Shaping a nanobody against Trichuris dynein light chain

An arginine stands out on a helix of the target, dynein light chain from Trichuris. The starting nanobody meets it with a salt bridge, a backbone hydrogen bond and two side chains laid against it.

Target sequence: MPQYANEHDVVALVFWVTNYKPTVELSEMDDEGQNLAIDLAIEALNKQMTERNVAAEIKRGFDNFYGGKWQCIVGREFSSHFDHEPNCFIYYFIGKYAILLWR

Starting nanobody: EVQLVESGGGLVQAGGSLRLSCAASGFTVSDYYMDWYRQAPGKQRVVVASILTVGITLYSNSVKGRFTISRDNAKNTVYLQMNSLKPEDTAVYYCAAASGGTSLDDADYWGQGTQVTVSS

The predicted pose of the binder on its target:
Amino acid sequence: MPQYANEHDVVALVFWVTNYKPTVELSEMDDEGQNLAIDLAIEALNKQMTERNVAAEIKRGFDNFYGGKWQCIVGREFSSHFDHEPNCFIYYFIGKYAILLWR
Amino acid sequence: EVQLVESGGGLVQAGGSLRLSCAASGFTVSDYYMDWYRQAPGKQRVVVASILTVGITLYSNSVKGRFTISRDNAKNTVYLQMNSLKPEDTAVYYCAAASGGTSLDDADYWGQGTQVTVSS
Repeated sequence: MPQYANEHDVVALVFWVTNYKPTVELSEMDDEGQNLAIDLAIEALNKQMTERNVAAEIKRGFDNFYGGKWQCIVGREFSSHFDHEPNCFIYYFIGKYAILLWR
Repeated sequence: EVQLVESGGGLVQAGGSLRLSCAASGFTVSDYYMDWYRQAPGKQRVVVASILTVGITLYSNSVKGRFTISRDNAKNTVYLQMNSLKPEDTAVYYCAAASGGTSLDDADYWGQGTQVTVSS
């Protein structure tokens, strides 16, 4: 039975995730918070987590770092409407993934 | 059966160091959010250090730069290295494990706690 590994799929996934520039579309958050939000998303996506688990990882990190009960949406296409506390909001992209994080 | 067993607490002079251990059984520590909490006398239990499933570590401002959380997946154990200890660090320290969707202070599993006392 031939044993053939498809290196192109693995390399393409890692290259695709790691080569996408983070883009902050709107932020009411300090630089430390923005960096944490980006790092959590990149690390979770690099581990090939689902969108749900990426959102869970980001939320957990922010609950620990800033306290309170943060909310997070990760997806490709969505609409939203909500209120947030001052300095507790970021909307950003990691490649194709749109990420909305607030408290 | 799930267990978290803390060890390494004790009495230490201010400026000293301690290393707490949290040995886990019944689950894999790298699949869970692993946290160290502390509860000082008469105060609410608060999280002081966390390690996320991706390996990012987070600290409260009161311990940042002095405490280091780590995990050893081969031993299924989480550590808290506590340096430059202050009397304000005197508390019972708890190890906690949480799965996705669980809020802080609502962890799936808790250890029994280990007393840390820092004398002046």

All structures and outcomes here come from computer modelling of the interface, with nothing measured in the laboratory. Residues are numbered sequentially along each chain, not by an antibody scheme. Each trial makes substitutions in the best binder so far, called the reference, and is compared with it.

What does Y33F+T53D do to the starting design?

Prediction: It ranks far worse. Binder Y33 in CDR1 lies against target E57 and R60, and both it and binder T53 in CDR2 hydrogen-bond to that glutamate. The variant cannot be placed reliably. Removing two hydroxyls while bringing a negative charge near a carboxylate is a plausible cause.

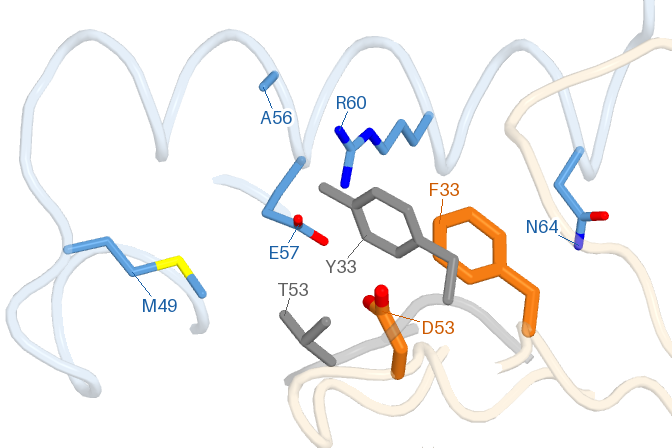
Y33F+T53D near target E57 and R60, with old side chains gray, new ones orange and target residues blue. In every panel, a dashed line is a polar contact in that particular model; the discussion ignores those that don't recur across predictions.

How does I56V in CDR2 fare?

Prediction: It is expected to be very harmful. The isoleucine rests on target D39, L40 and E43 along a helix. Valine is only one carbon smaller, yet no dependable binding arrangement emerges, suggesting that the extra reach matters.

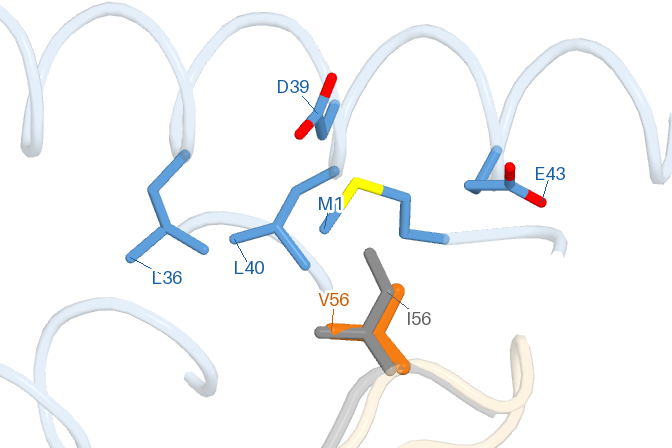
I56V beside target D39, L40 and E43.

What about T53V?

Prediction: This ranks better and becomes the reference. Valine gives up the side-chain hydrogen bond to target E57, keeps the backbone one and gains contact with target M49. A methyl in place of a hydroxyl probably suits that methionine, even though binder L58 loses touch with target L36, and binder L104 with target D63.

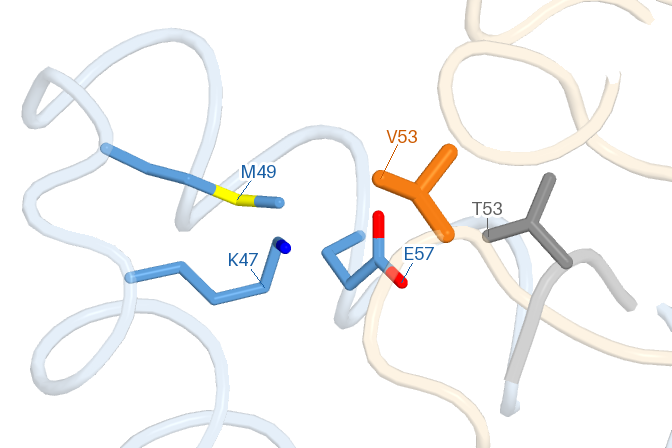
T53V with target K47, M49 and E57.

What happens with G55K in CDR2?

Prediction: The variant is far inferior by the score. The glycine only grazes target A5 and E7, and with lysine there is no convincing complex. Such faint contacts explain little, though the loop may need glycine's small size or backbone freedom.

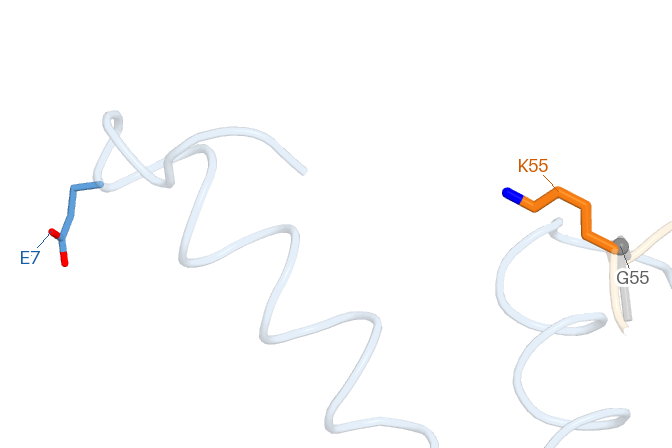
G55K near target E7.

How does Y33K+T57V compare?

Prediction: The pair is predicted to impair binding severely, and its placement is uncertain. Lysine could complement target E57, but it removes the ring that lies on target E57 and R60. Binder T57 in CDR2 hydrogen-bonds to the backbone of target A5 through both main chain and hydroxyl, and valine lacks the hydroxyl. Either loss could be responsible.

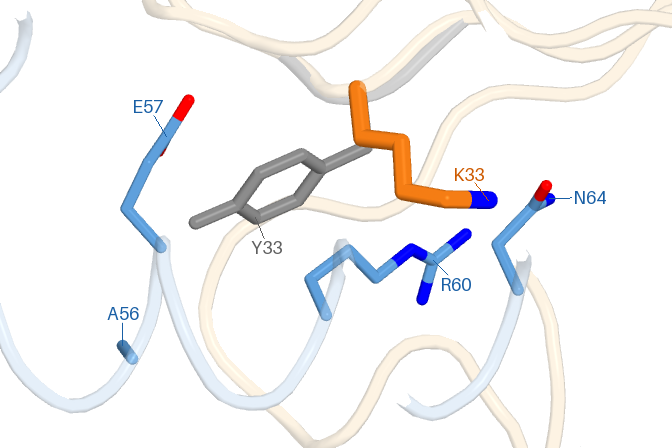
Y33K laid onto the earlier design's pose, near target E57 and R60.

What is the effect of V54I in CDR2?

Prediction: It ranks much worse. The valine nestles among target E43, A44, K47, M49 and E57, with a backbone hydrogen bond to the last. Isoleucine yields no trustworthy pose, perhaps because this niche has no room for another carbon.

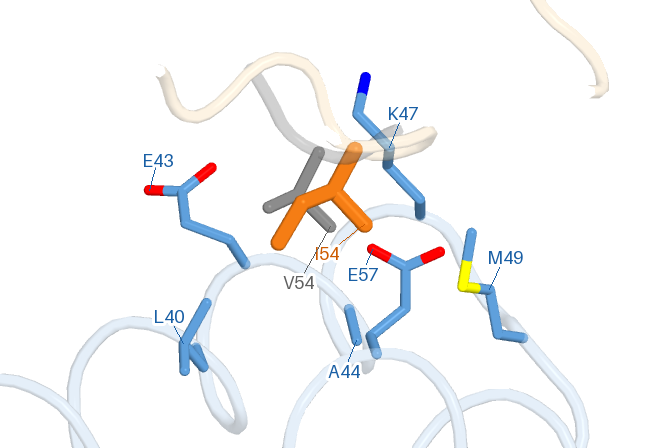
V54I among target E43, A44, K47, M49 and E57.

And V54G+L104P?

Prediction: Together they are computed to be very harmful. Glycine retains the backbone bond to target E57 but loses all of valine's packing. In CDR3, proline touches target R60, D63 and N64, where leucine reaches only the last. Binder I56 also gains target E43, while binder L58 loses target N64. The emptied niche is the likeliest cause, although the trial does not isolate it.

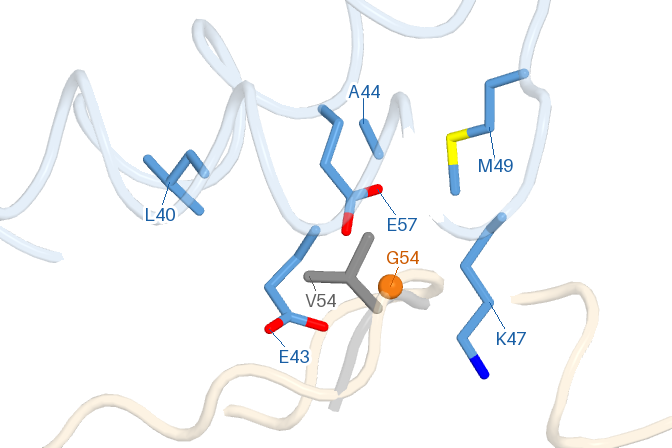
V54G among target E43, A44, K47, M49 and E57.

Where does A98G in CDR3 land?

Prediction: It ranks far below the reference. The alanine merely brushes target R60, so contacts do not explain why the variant lacks a reliable pose. Glycine might loosen the base of the loop.

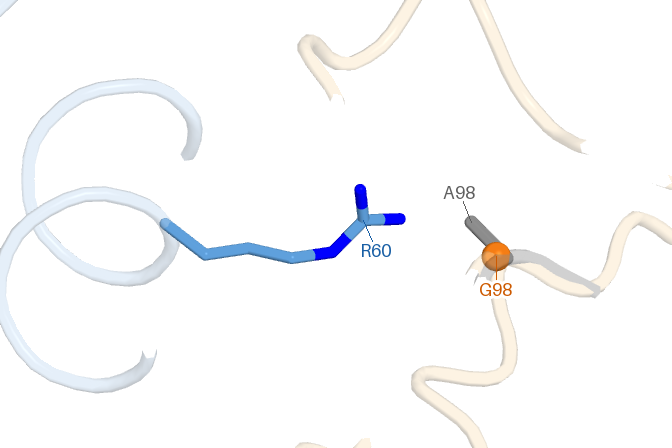
A98G next to target R60.

What comes of Y59L+L104F?

Prediction: The pair is predicted to improve binding, and both substitutions join T53V in the reference. Phenylalanine spreads across target R60, D63 and N64, where leucine meets only the asparagine. Binder position 59 in CDR2 keeps its main-chain hydrogen bond with target Q3, while binder N61 gains a hydrogen bond to the backbone of target M1 and contact with target P2. Broader helix coverage or a closer fit to the target's N-terminus could account for the gain.

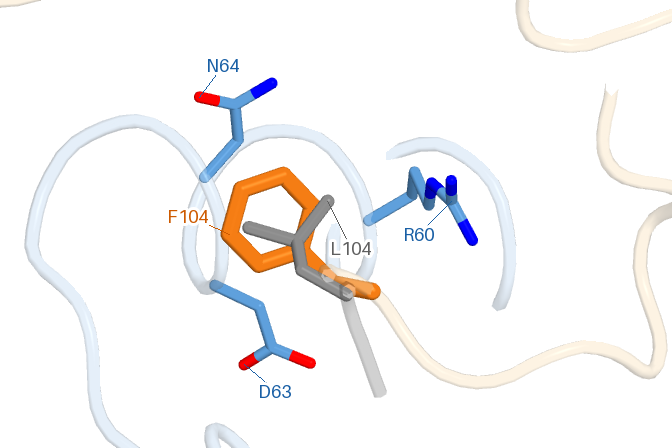
L104F beside target R60, D63 and N64.

How does the design respond to S50M+F104Y?

Prediction: It ranks far worse. Binder S50 in CDR2 hydrogen-bonds to target N64, a role the bulkier methionine is unlikely to fill. Tyrosine adds a hydroxyl to the ring lying on target R60, D63 and N64. Either could crowd this patch, but there is no credible pose to inspect.

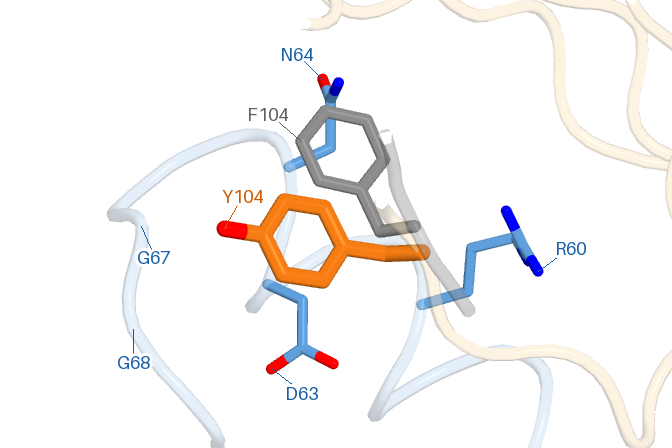
F104Y near target R60, D63 and N64.

What does V53Y+L59N bring?

Prediction: The result is greatly inferior by the score, with no settled placement. Tyrosine may be too large where valine meets target M49 and E57. Asparagine could in principle keep the backbone bond with target Q3, but it replaces a nonpolar side chain with a polar one. Their effects cannot be separated.

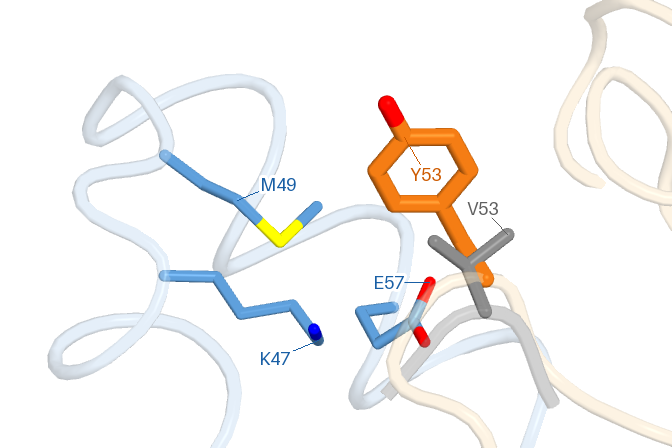
V53Y with target K47, M49 and E57.

What about D35L+T102Q?

Prediction: This is expected to impair binding greatly. Both original residues engage target R60, binder D35 in CDR1 by a salt bridge and binder T102 in CDR3 through its backbone. The variant cannot be positioned with confidence. Since glutamine could still offer a backbone bond, the lost charge is the stronger suspect.

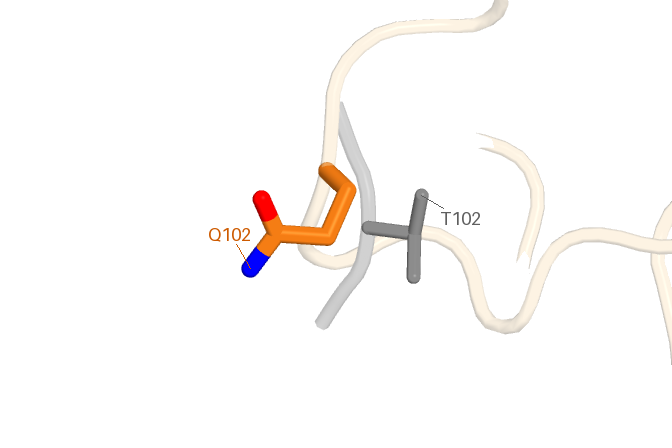
T102Q laid onto the earlier design's pose, with no target residue close enough to draw.

How does D35Y+A98E turn out?

Prediction: It ranks much worse. Tyrosine gives up the salt bridge and only skims target R60 and N64, while the new glutamate forms its own bridge to that arginine. Binder T102 and S103 lose their backbone bonds to the arginine, and binder N61 loses its packing against target P2. Where the negative charge sits seems to matter, though tyrosine's bulk may contribute.

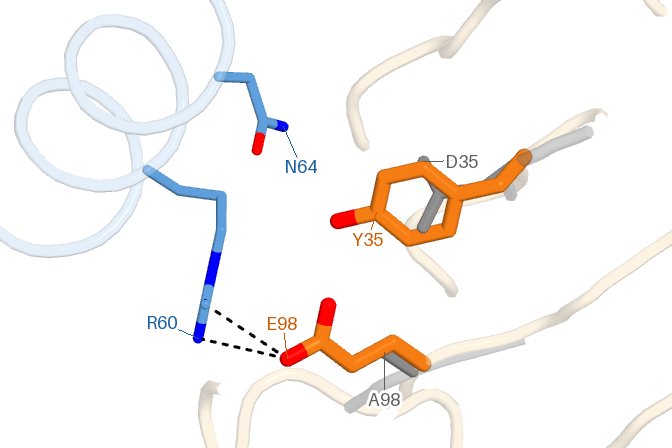
D35Y+A98E beside target R60 and N64.

What happens when L59Y restores the original tyrosine?

Prediction: The reversal is modelled as very harmful. The backbone bond with target Q3 disappears, and tyrosine makes only glancing contact with target F65. Binder I56 leaves target Y4 and N6, and binder T57 loses its main-chain pairing with target A5. New contacts from binder L58 to target L36 and G61, and a salt bridge from binder K64 to target E32, do not compensate. This isolates leucine's value when binder F104 is present, probably in letting CDR2 pair with the target's N-terminal strand.

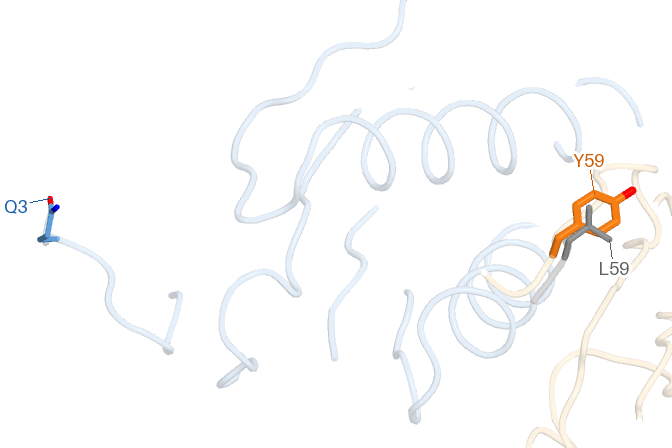
L59Y near target Q3.

How does Y33F+G55D fare?

Prediction: It is far inferior by the score. Phenylalanine still lies on target E57 and R60 but cannot hydrogen-bond to the glutamate, and aspartate scarcely reaches target K47. Binder V53 trades its backbone bond to target E57 for packing, and binder L58 gains target G61. Meanwhile binder I56 loses target N6, and binder T57 its main-chain bond with target A5. The missing hydroxyl, a disturbed CDR2 or both may be responsible.

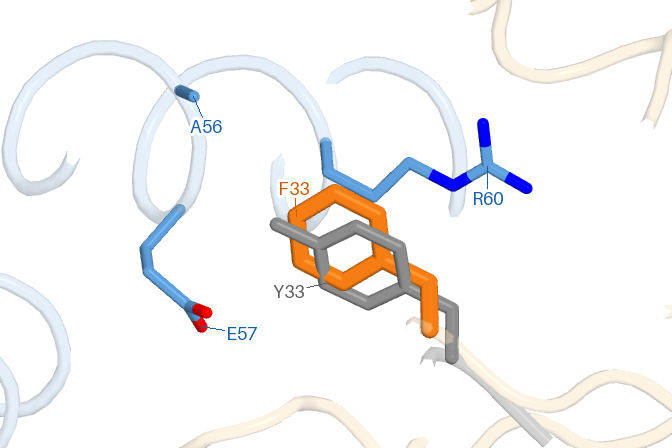
Y33F with target A56, E57 and R60.

What is the effect of I56Y?

Prediction: It ranks far worse. Tyrosine keeps target D39 and L40, adds target L36 and E43 and hydrogen-bonds to the aspartate, but abandons target Y4 and N6. The nanobody shifts, gaining contacts at target G61 and N64. It loses the backbone bonds from binder V53 to target E57 and binder T57 to target A5, along with binder V54's contact with target A44. The large ring apparently wins local contacts at the expense of the wider fit.

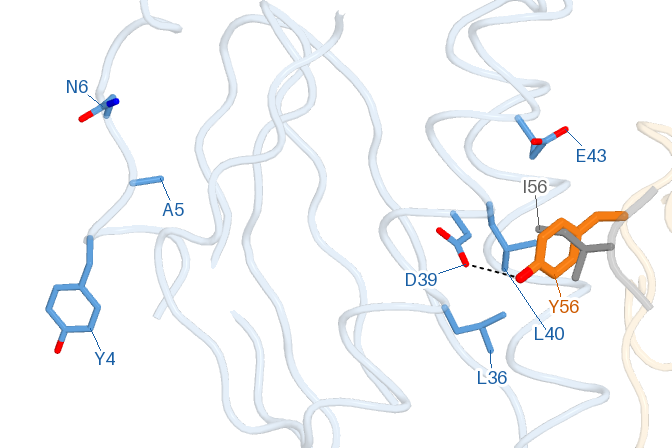
I56Y among target Y4, N6, L36, D39, L40 and E43.

The best design overall carries T53V+Y59L+L104F. It ranks far better than the start, and its predicted interface is moderately confident.

Final nanobody: EVQLVESGGGLVQAGGSLRLSCAASGFTVSDYYMDWYRQAPGKQRVVVASILVVGITLLSNSVKGRFTISRDNAKNTVYLQMNSLKPEDTAVYYCAAASGGTSFDDADYWGQGTQVTVSS

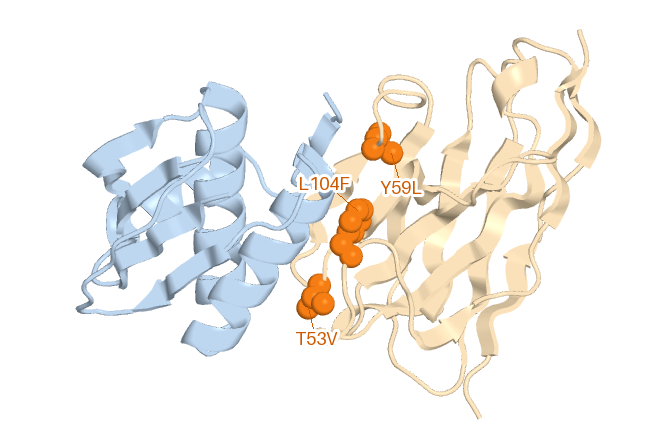
The final complex, target pale blue and binder pale orange, with the side chains of T53V+Y59L+L104F as orange spheres.

What does this target want from a binder? The predictions favor surrounding target R60 with an aspartate at binder position 35, a tyrosine at 33 that also hydrogen-bonds to target E57, and the backbone of binder T102 and S103. Nearby, binder S50 supplies a small hydroxyl for target N64, and binder F104 covers the helix, though neither is tested alone.

In the binder's CDR2, they favor closely sized aliphatic side chains: valine at 53 and 54, isoleucine at 56 and leucine at 59, with T57 and L59 pairing backbone to backbone with the target's N-terminal strand. They argue against resizing binder residues 54 or 56, putting a charged residue in place of binder G55, trimming binder A98, or removing or relocating the acid that meets target R60. New contacts that cost the existing backbone hydrogen bonds are predicted to be a poor trade.